The surface covered by this nanobody lay on a GIY-YIG domain-containing protein from Phytophthora. The target's strands presented hydrophobic side chains among basic ones, bordered by a partly acidic loop and the end of a helix.

Target sequence: MIGHIYRVIHLESDVQYVGSTLNEPLKRWQKHKQHYHEWVNDKRGKCEIYPYFQEHGINKFKLIPIKTYDVVERKHLEAYESLWISKLACVNKVNPFQIKKTIQKAAL

Starting nanobody: DVQLQESGGGLVQAGGSLRLSCAASGSISDIDSYGWWRQAPGKEREFVARIFTDGDTDLADSVKGRFTISIDSAENTLALQMNRLKPEDTAVYYCFAEDLLRYWGQGTQVTVSS

Backbone model:
Amino acid sequence: MIGHIYRVIHLESDVQYVGSTLNEPLKRWQKHKQHYHEWVNDKRGKCEIYPYFQEHGINKFKLIPIKTYDVVERKHLEAYESLWISKLACVNKVNPFQIKKTIQKAAL
Amino acid sequence: DVQLQESGGGLVQAGGSLRLSCAASGSISDIDSYGWWRQAPGKEREFVARIFTDGDTDLADSVKGRFTISIDSAENTLALQMNRLKPEDTAVYYCFAEDLLRYWGQGTQVTVSS
Repeated sequence: MIGHIYRVIHLESDVQYVGSTLNEPLKRWQKHKQHYHEWVNDKRGKCEIYPYFQEHGINKFKLIPIKTYDVVERKHLEAYESLWISKLACVNKVNPFQIKKTIQKAAL
Repeated sequence: DVQLQESGGGLVQAGGSLRLSCAASGSISDIDSYGWWRQAPGKEREFVARIFTDGDTDLADSVKGRFTISIDSAENTLALQMNRLKPEDTAVYYCFAEDLLRYWGQGTQVTVSS
């Protein structure tokens, strides 16, 4: 199976979110938009990026693919996602192993 | 490594125009976007404009309708056309390039006199 790792970035700040999908990344982006609207209407649980969508407007965000992997199951893809979350400064909540790190280079 | 070299800054009267350029070189094949941030004396750095390699653009509300961002892919240069400049636009303008990391230029001064 082909899995995709991606980030959703705010166009005007350093806010970003890391995710993964076994579907096409553009299809996943449409799902994020749909699920965000459901959350706004109290029909779905929170994702860490949704308050930022609400603050800035979802039209100020873009999904950017990072990497593809050949995986054997969803848990395999989730392991890759966790590694990317630990590499990048992102708004994701850490998994049970607390592997999130701030890894973003700014040369100023 | 990505190298960024800015040019085109200077002194201009309010209402005037300037065109900033940024030449990008090095390992640029993985860059997703280019853009500009600015920093006025004693203020925090603020976003100005971004252009993605797929053509999508974003501009800060304070510069919409006055500034235009573009890429000349034949010359690997980023440009910022700044029209109807105001004293509030006075700042050091920094070019950036971004993939998973963000690379910055050295900055170019823009001074808008009243």

Residues were numbered sequentially along each chain, without an antibody numbering scheme. All structures and binding outcomes were computed predictions, and none was measured.

## Mutant 1: CDR2

The first mutant combined F52->H and D58->H. Binder F52 had rested against target I9, L11, K62 and I64, while D58 had touched L11 and paired with K60, close to the acidic E12. The combination was predicted to be beneficial and became the current lead.

H52 touched only target K62, H58 hydrogen-bonded to E12, and binder R50 gained a hydrogen bond to the target's L11 backbone. Relief of repulsion from E12 plausibly helped, although neither substitution was tested alone.

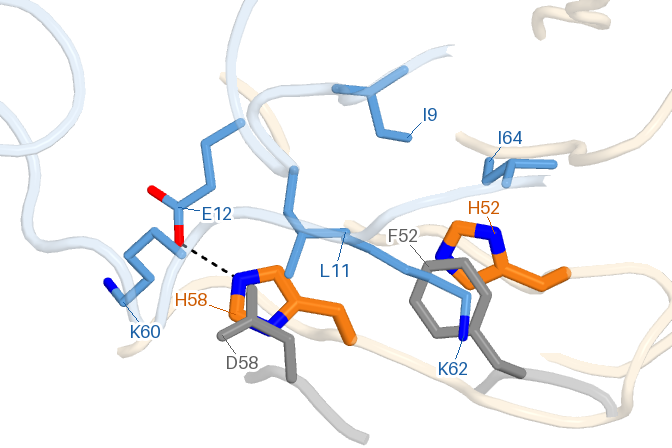
F52->H and D58->H near target I9, L11, E12 and K62, with old side chains gray, new ones orange and target residues blue. Throughout, dashed lines are the polar contacts of just the one model drawn; the discussion ignores those that don't recur across predictions.

## Mutant 2: CDR2 and CDR3

H52->F replaced the histidine against target K62, and L101->R changed a residue without a steady contact. The predicted effect was deleterious.

F52 regained its broader contacts, but binder D32 and E98 lost their packing against target I64 and R7, respectively. The larger ring may have disturbed the neighbouring fit.

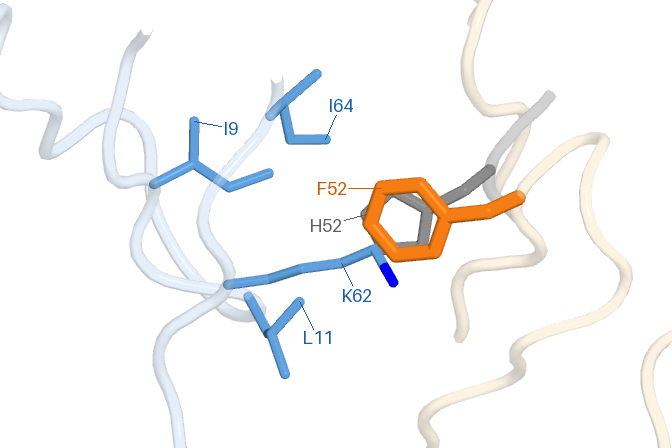
H52->F beside target I9, L11, K62 and I64.

## Mutant 3: CDR1

Binder D32 formed a salt bridge with target R7 and touched I64. D32->L was predicted to be strongly deleterious, and the nanobody could not be placed reliably. Hydrophobic bulk apparently could not replace the charge pair.

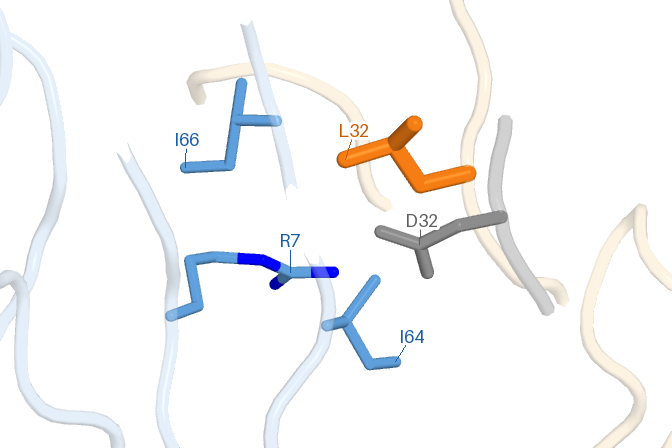
D32->L beside target R7, I64 and I66.

## Mutant 4: all three CDRs

D32->L and D54->A replaced the acids paired with target R7 and K62. Alongside them, R50->K and R102->V replaced arginines hydrogen-bonded to the target backbone at L11 and S13. Together they were predicted to be strongly deleterious.

No dependable complex emerged. D32->L had already done this alone, so the other substitutions could not be judged.

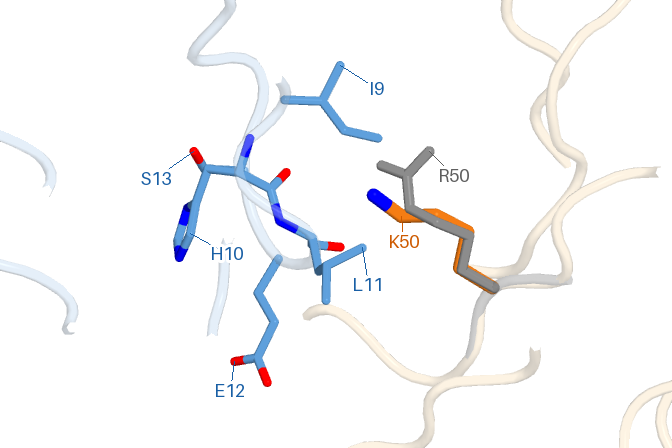
R50->K near target I9, L11 and S13, superimposed on the earlier design's pose.

## Mutant 5: CDR3

E98->D shortened an acid that lay against target R7 in a salt bridge. The prediction was strongly deleterious.

D98 scarcely reached R7, while binder R102 lost its bond to target S13 and approached the like-charged R7. In this loop, aspartate was probably too short to maintain the pairing.

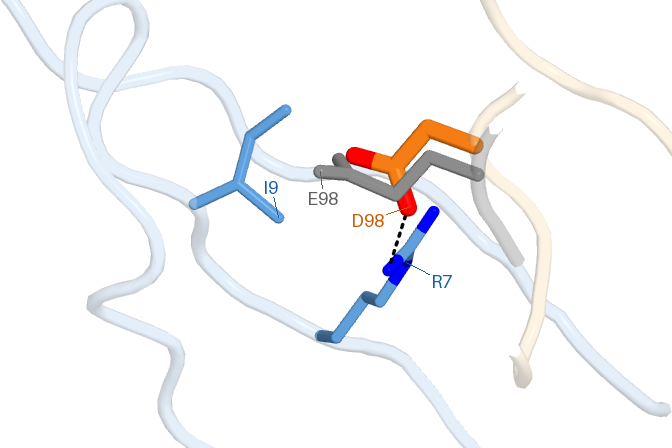
E98->D beside target R7 and I9.

## Mutant 6: all three CDRs

This mutant carried Y34->W, H52->F, H58->Y and R102->P. Binder Y34 had no stable partner, whereas H52 touched target K62, H58 bonded to E12, and R102 bonded to the S13 backbone. The set was predicted to be strongly deleterious.

The binding orientation became uncertain. Larger rings or a proline-constrained CDR3 could have been responsible, but their effects were inseparable.

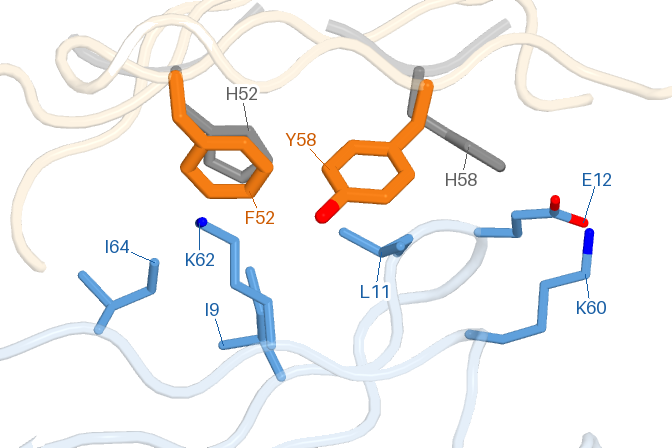
H52->F and H58->Y near target L11, E12, K60 and K62.

## Mutant 7: CDR2

D54->G removed one of the binder's salt bridges to target K62. It was predicted to be strongly deleterious, leaving no trustworthy placement. The neighbouring binder acid D56 apparently could not compensate, although glycine may also have loosened the loop.

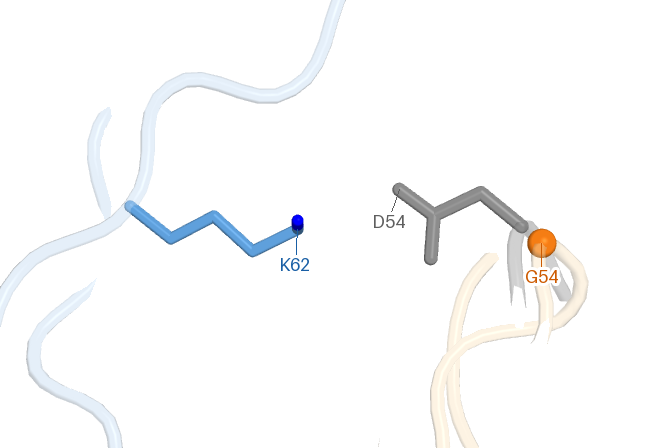
D54->G beside target K62, superimposed on the earlier design's pose.

## Mutant 8: CDR3

D99->R reversed the charge of a residue whose backbone hydrogen-bonded to target R7. A strongly deleterious effect was predicted.

That bond survived, but the nanobody shifted, losing the packing of E98 against target R7 and the bond from R102 to target S13. An added positive charge near R7 may have driven the movement.

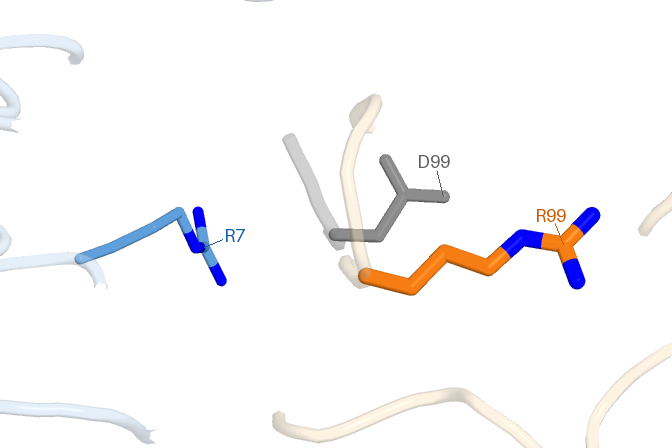
D99->R beside target R7.

## Mutant 9: CDR2 and CDR3

H52->F and E98->R altered the binder's contact with target K62 and a salt bridge to R7. The pair was predicted to be deleterious.

F52 again spread across target I9, L11, K62 and I64. Binder R98 hydrogen-bonded to target Q16 but sat near R7, where repulsion plausibly contributed to the decline.

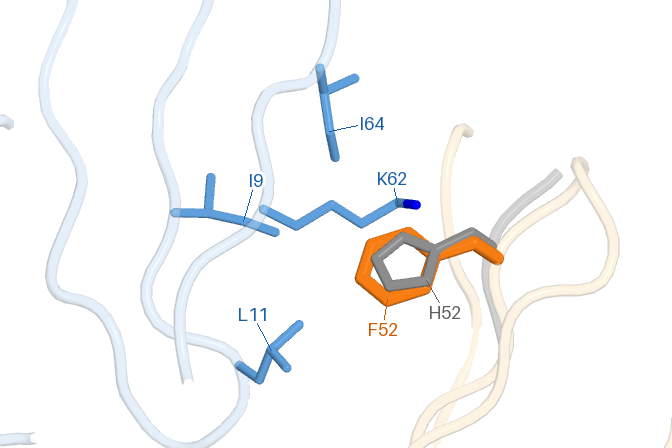
H52->F among target I9, L11, K62 and I64.

## Mutant 10: CDR3

D99->Y and L100->F introduced adjacent aromatic rings. The original residues made backbone hydrogen bonds to target R7 and Q16, respectively, and L100 also leaned on W84 and L88. This mutant was predicted to be strongly deleterious.

Y99 added contacts with target I66, while F100 retained the hydrophobic contacts but lost the Q16 bond. These changes did not readily explain so large a decline.

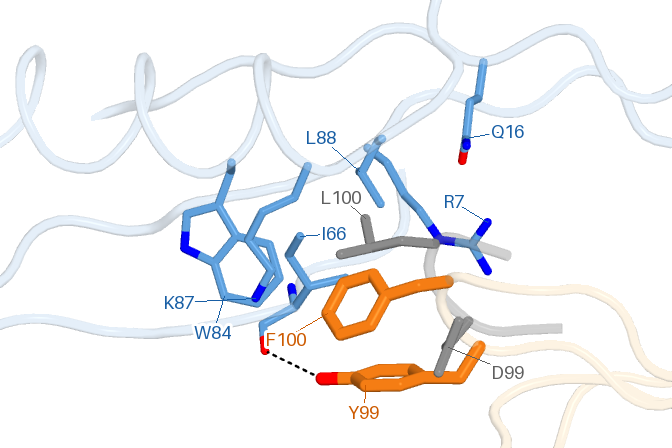
D99->Y and L100->F near target R7, Q16, I66, W84 and L88.

## Mutant 11: CDR1

S33->D placed an acid where serine had only grazed target R7. The substitution was predicted to be strongly deleterious, and no reliable arrangement was found. The contacts offered no explanation, although another charge beside binder D32 might have distorted the loop.

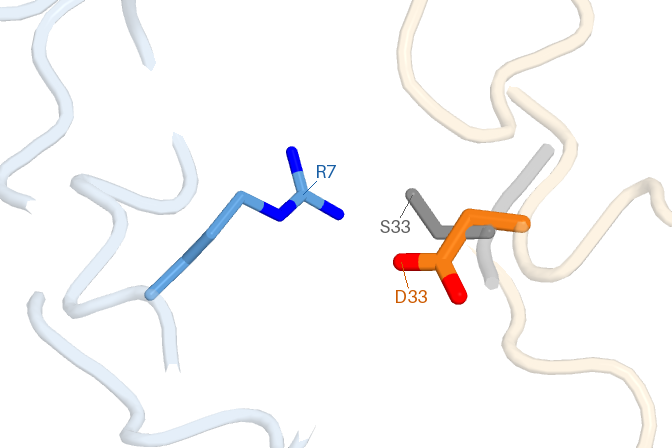
S33->D beside target R7.

## Mutant 12: CDR3

L101->R was now tried alone, replacing a leucine with no persistent target contact. It was predicted to be beneficial and joined the two histidines in the current lead.

R101 lay against target V91, perhaps through its longer reach. Because mutant 2 differed from this design only by H52->F, the comparison favored histidine at binder position 52.

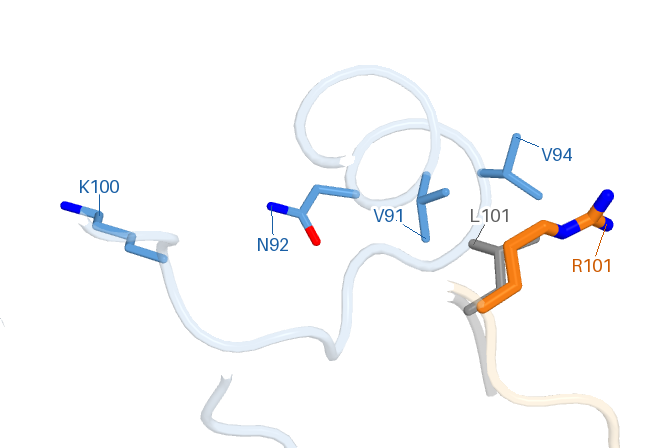
L101->R near target V91, N92 and V94.

## Mutant 13: CDR3

E98->D was repeated on the current lead, where glutamate still paired with target R7. It was again predicted to be strongly deleterious.

D98 made only marginal contact with R7, and binder W37 and R50 lost their packing against target E12 and I9. Insufficient reach from this loop remained the likely cause.

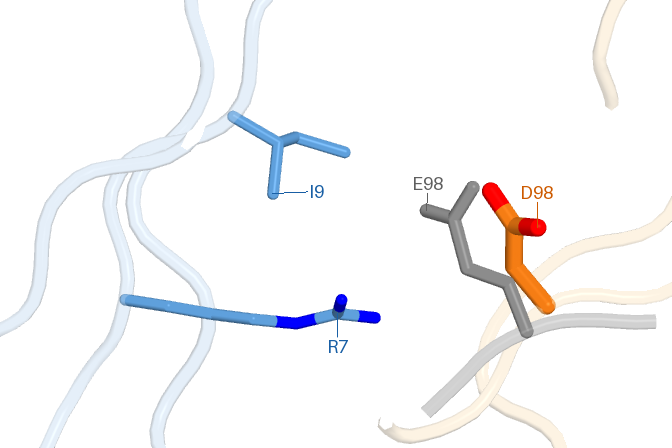
E98->D near target R7 and I9.

## Mutant 14: CDR3

E98->K and R101->K put lysines in place of the binder's partners for target R7 and V91. The predicted outcome was strongly deleterious, with no well-defined complex. Charge reversal beside R7 seemed the likelier cause, though it was not isolated.

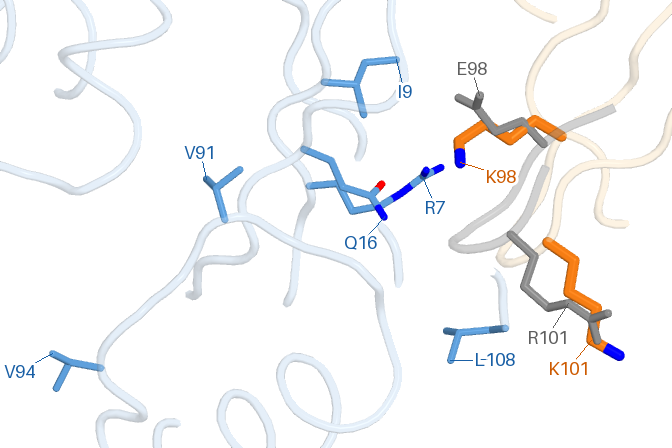
E98->K and R101->K near target R7, Q16 and V91.

## Mutant 15: CDR3

E98->D, D99->W, L100->G and R102->K were introduced together. Binder E98 and D99 had engaged target R7; L100 had contacted Q16, W84, K87 and L88; and R102 had bonded to S13 and D14. The combination was predicted to be beneficial and became the current lead.

D98 now formed a salt bridge with target R7, W99 rested on L88, G100 kept the backbone bond to Q16, and K102 paired with D14. Binder R101 left target V91 to hydrogen-bond with the K87 backbone. Glycine may have let the loop rearrange so that the shorter acid reached its partner, but no single substitution could be credited.

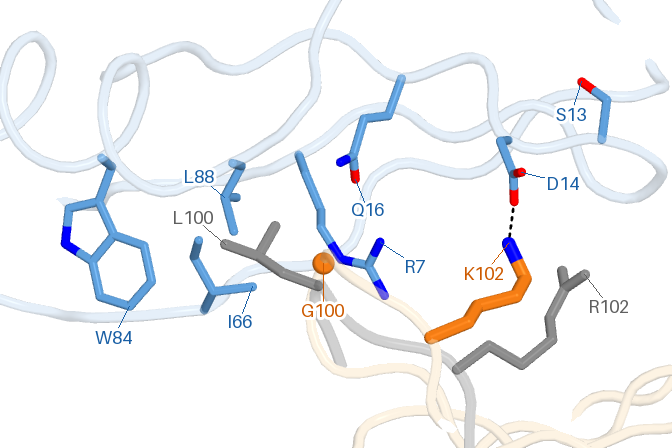
L100->G and R102->K near target D14, Q16, W84 and L88.

## Mutant 16: CDR2 and CDR3

L59->E changed a residue that brushed target E12, and R101->E replaced the arginine bonded to the target's K87 backbone. The pair was predicted to be neutral, and the current lead was retained.

E59 remained peripheral, and E101 only skimmed target K87, L88 and A89, suggesting that the lost hydrogen bond was dispensable.

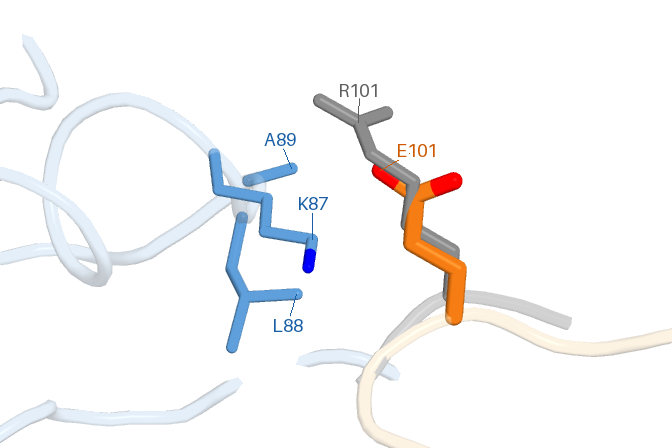
R101->E beside target K87, L88 and A89.

## The resulting interface

Mutant 15 was the best design overall, with a confidently modelled interface and a large predicted improvement over the start. It carried F52->H, D58->H, E98->D, D99->W, L100->G, L101->R and R102->K.

Final sequence: DVQLQESGGGLVQAGGSLRLSCAASGSISDIDSYGWWRQAPGKEREFVARIHTDGDTHLADSVKGRFTISIDSAENTLALQMNRLKPEDTAVYYCFADWGRKYWGQGTQVTVSS

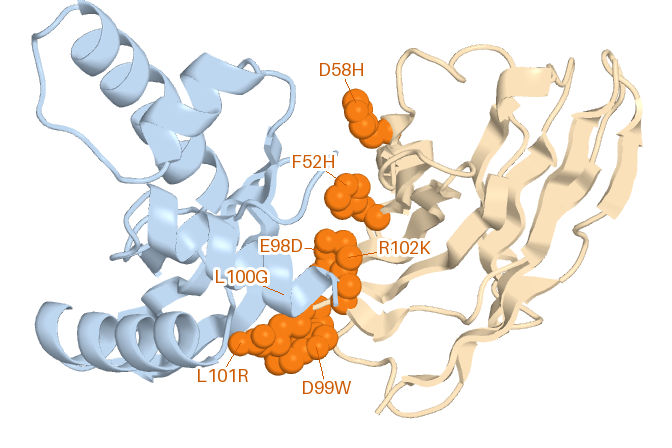
The final complex, with the target pale blue, the binder pale orange and side chains differing from the start as orange spheres.

The predictions favored a binder that met the target's basic strands with acids: positions 32 and 98 against R7, and 54 and 56 against K62. They also favored histidines at binder positions 52 and 58, facing target K62 and E12, with binder R50 covering target I9 and L11. In CDR3, the best design offered a hydrophobic side chain to target L88, a backbone hydrogen bond to Q16, and a basic residue at position 102 to D14.

The predictions argued against removing the binder's acids at 32 or 54, adding one at 33, or placing positive charge at 98 or 99. Side-chain length depended on context: glutamate was preferred at 98 unless the surrounding loop changed with it.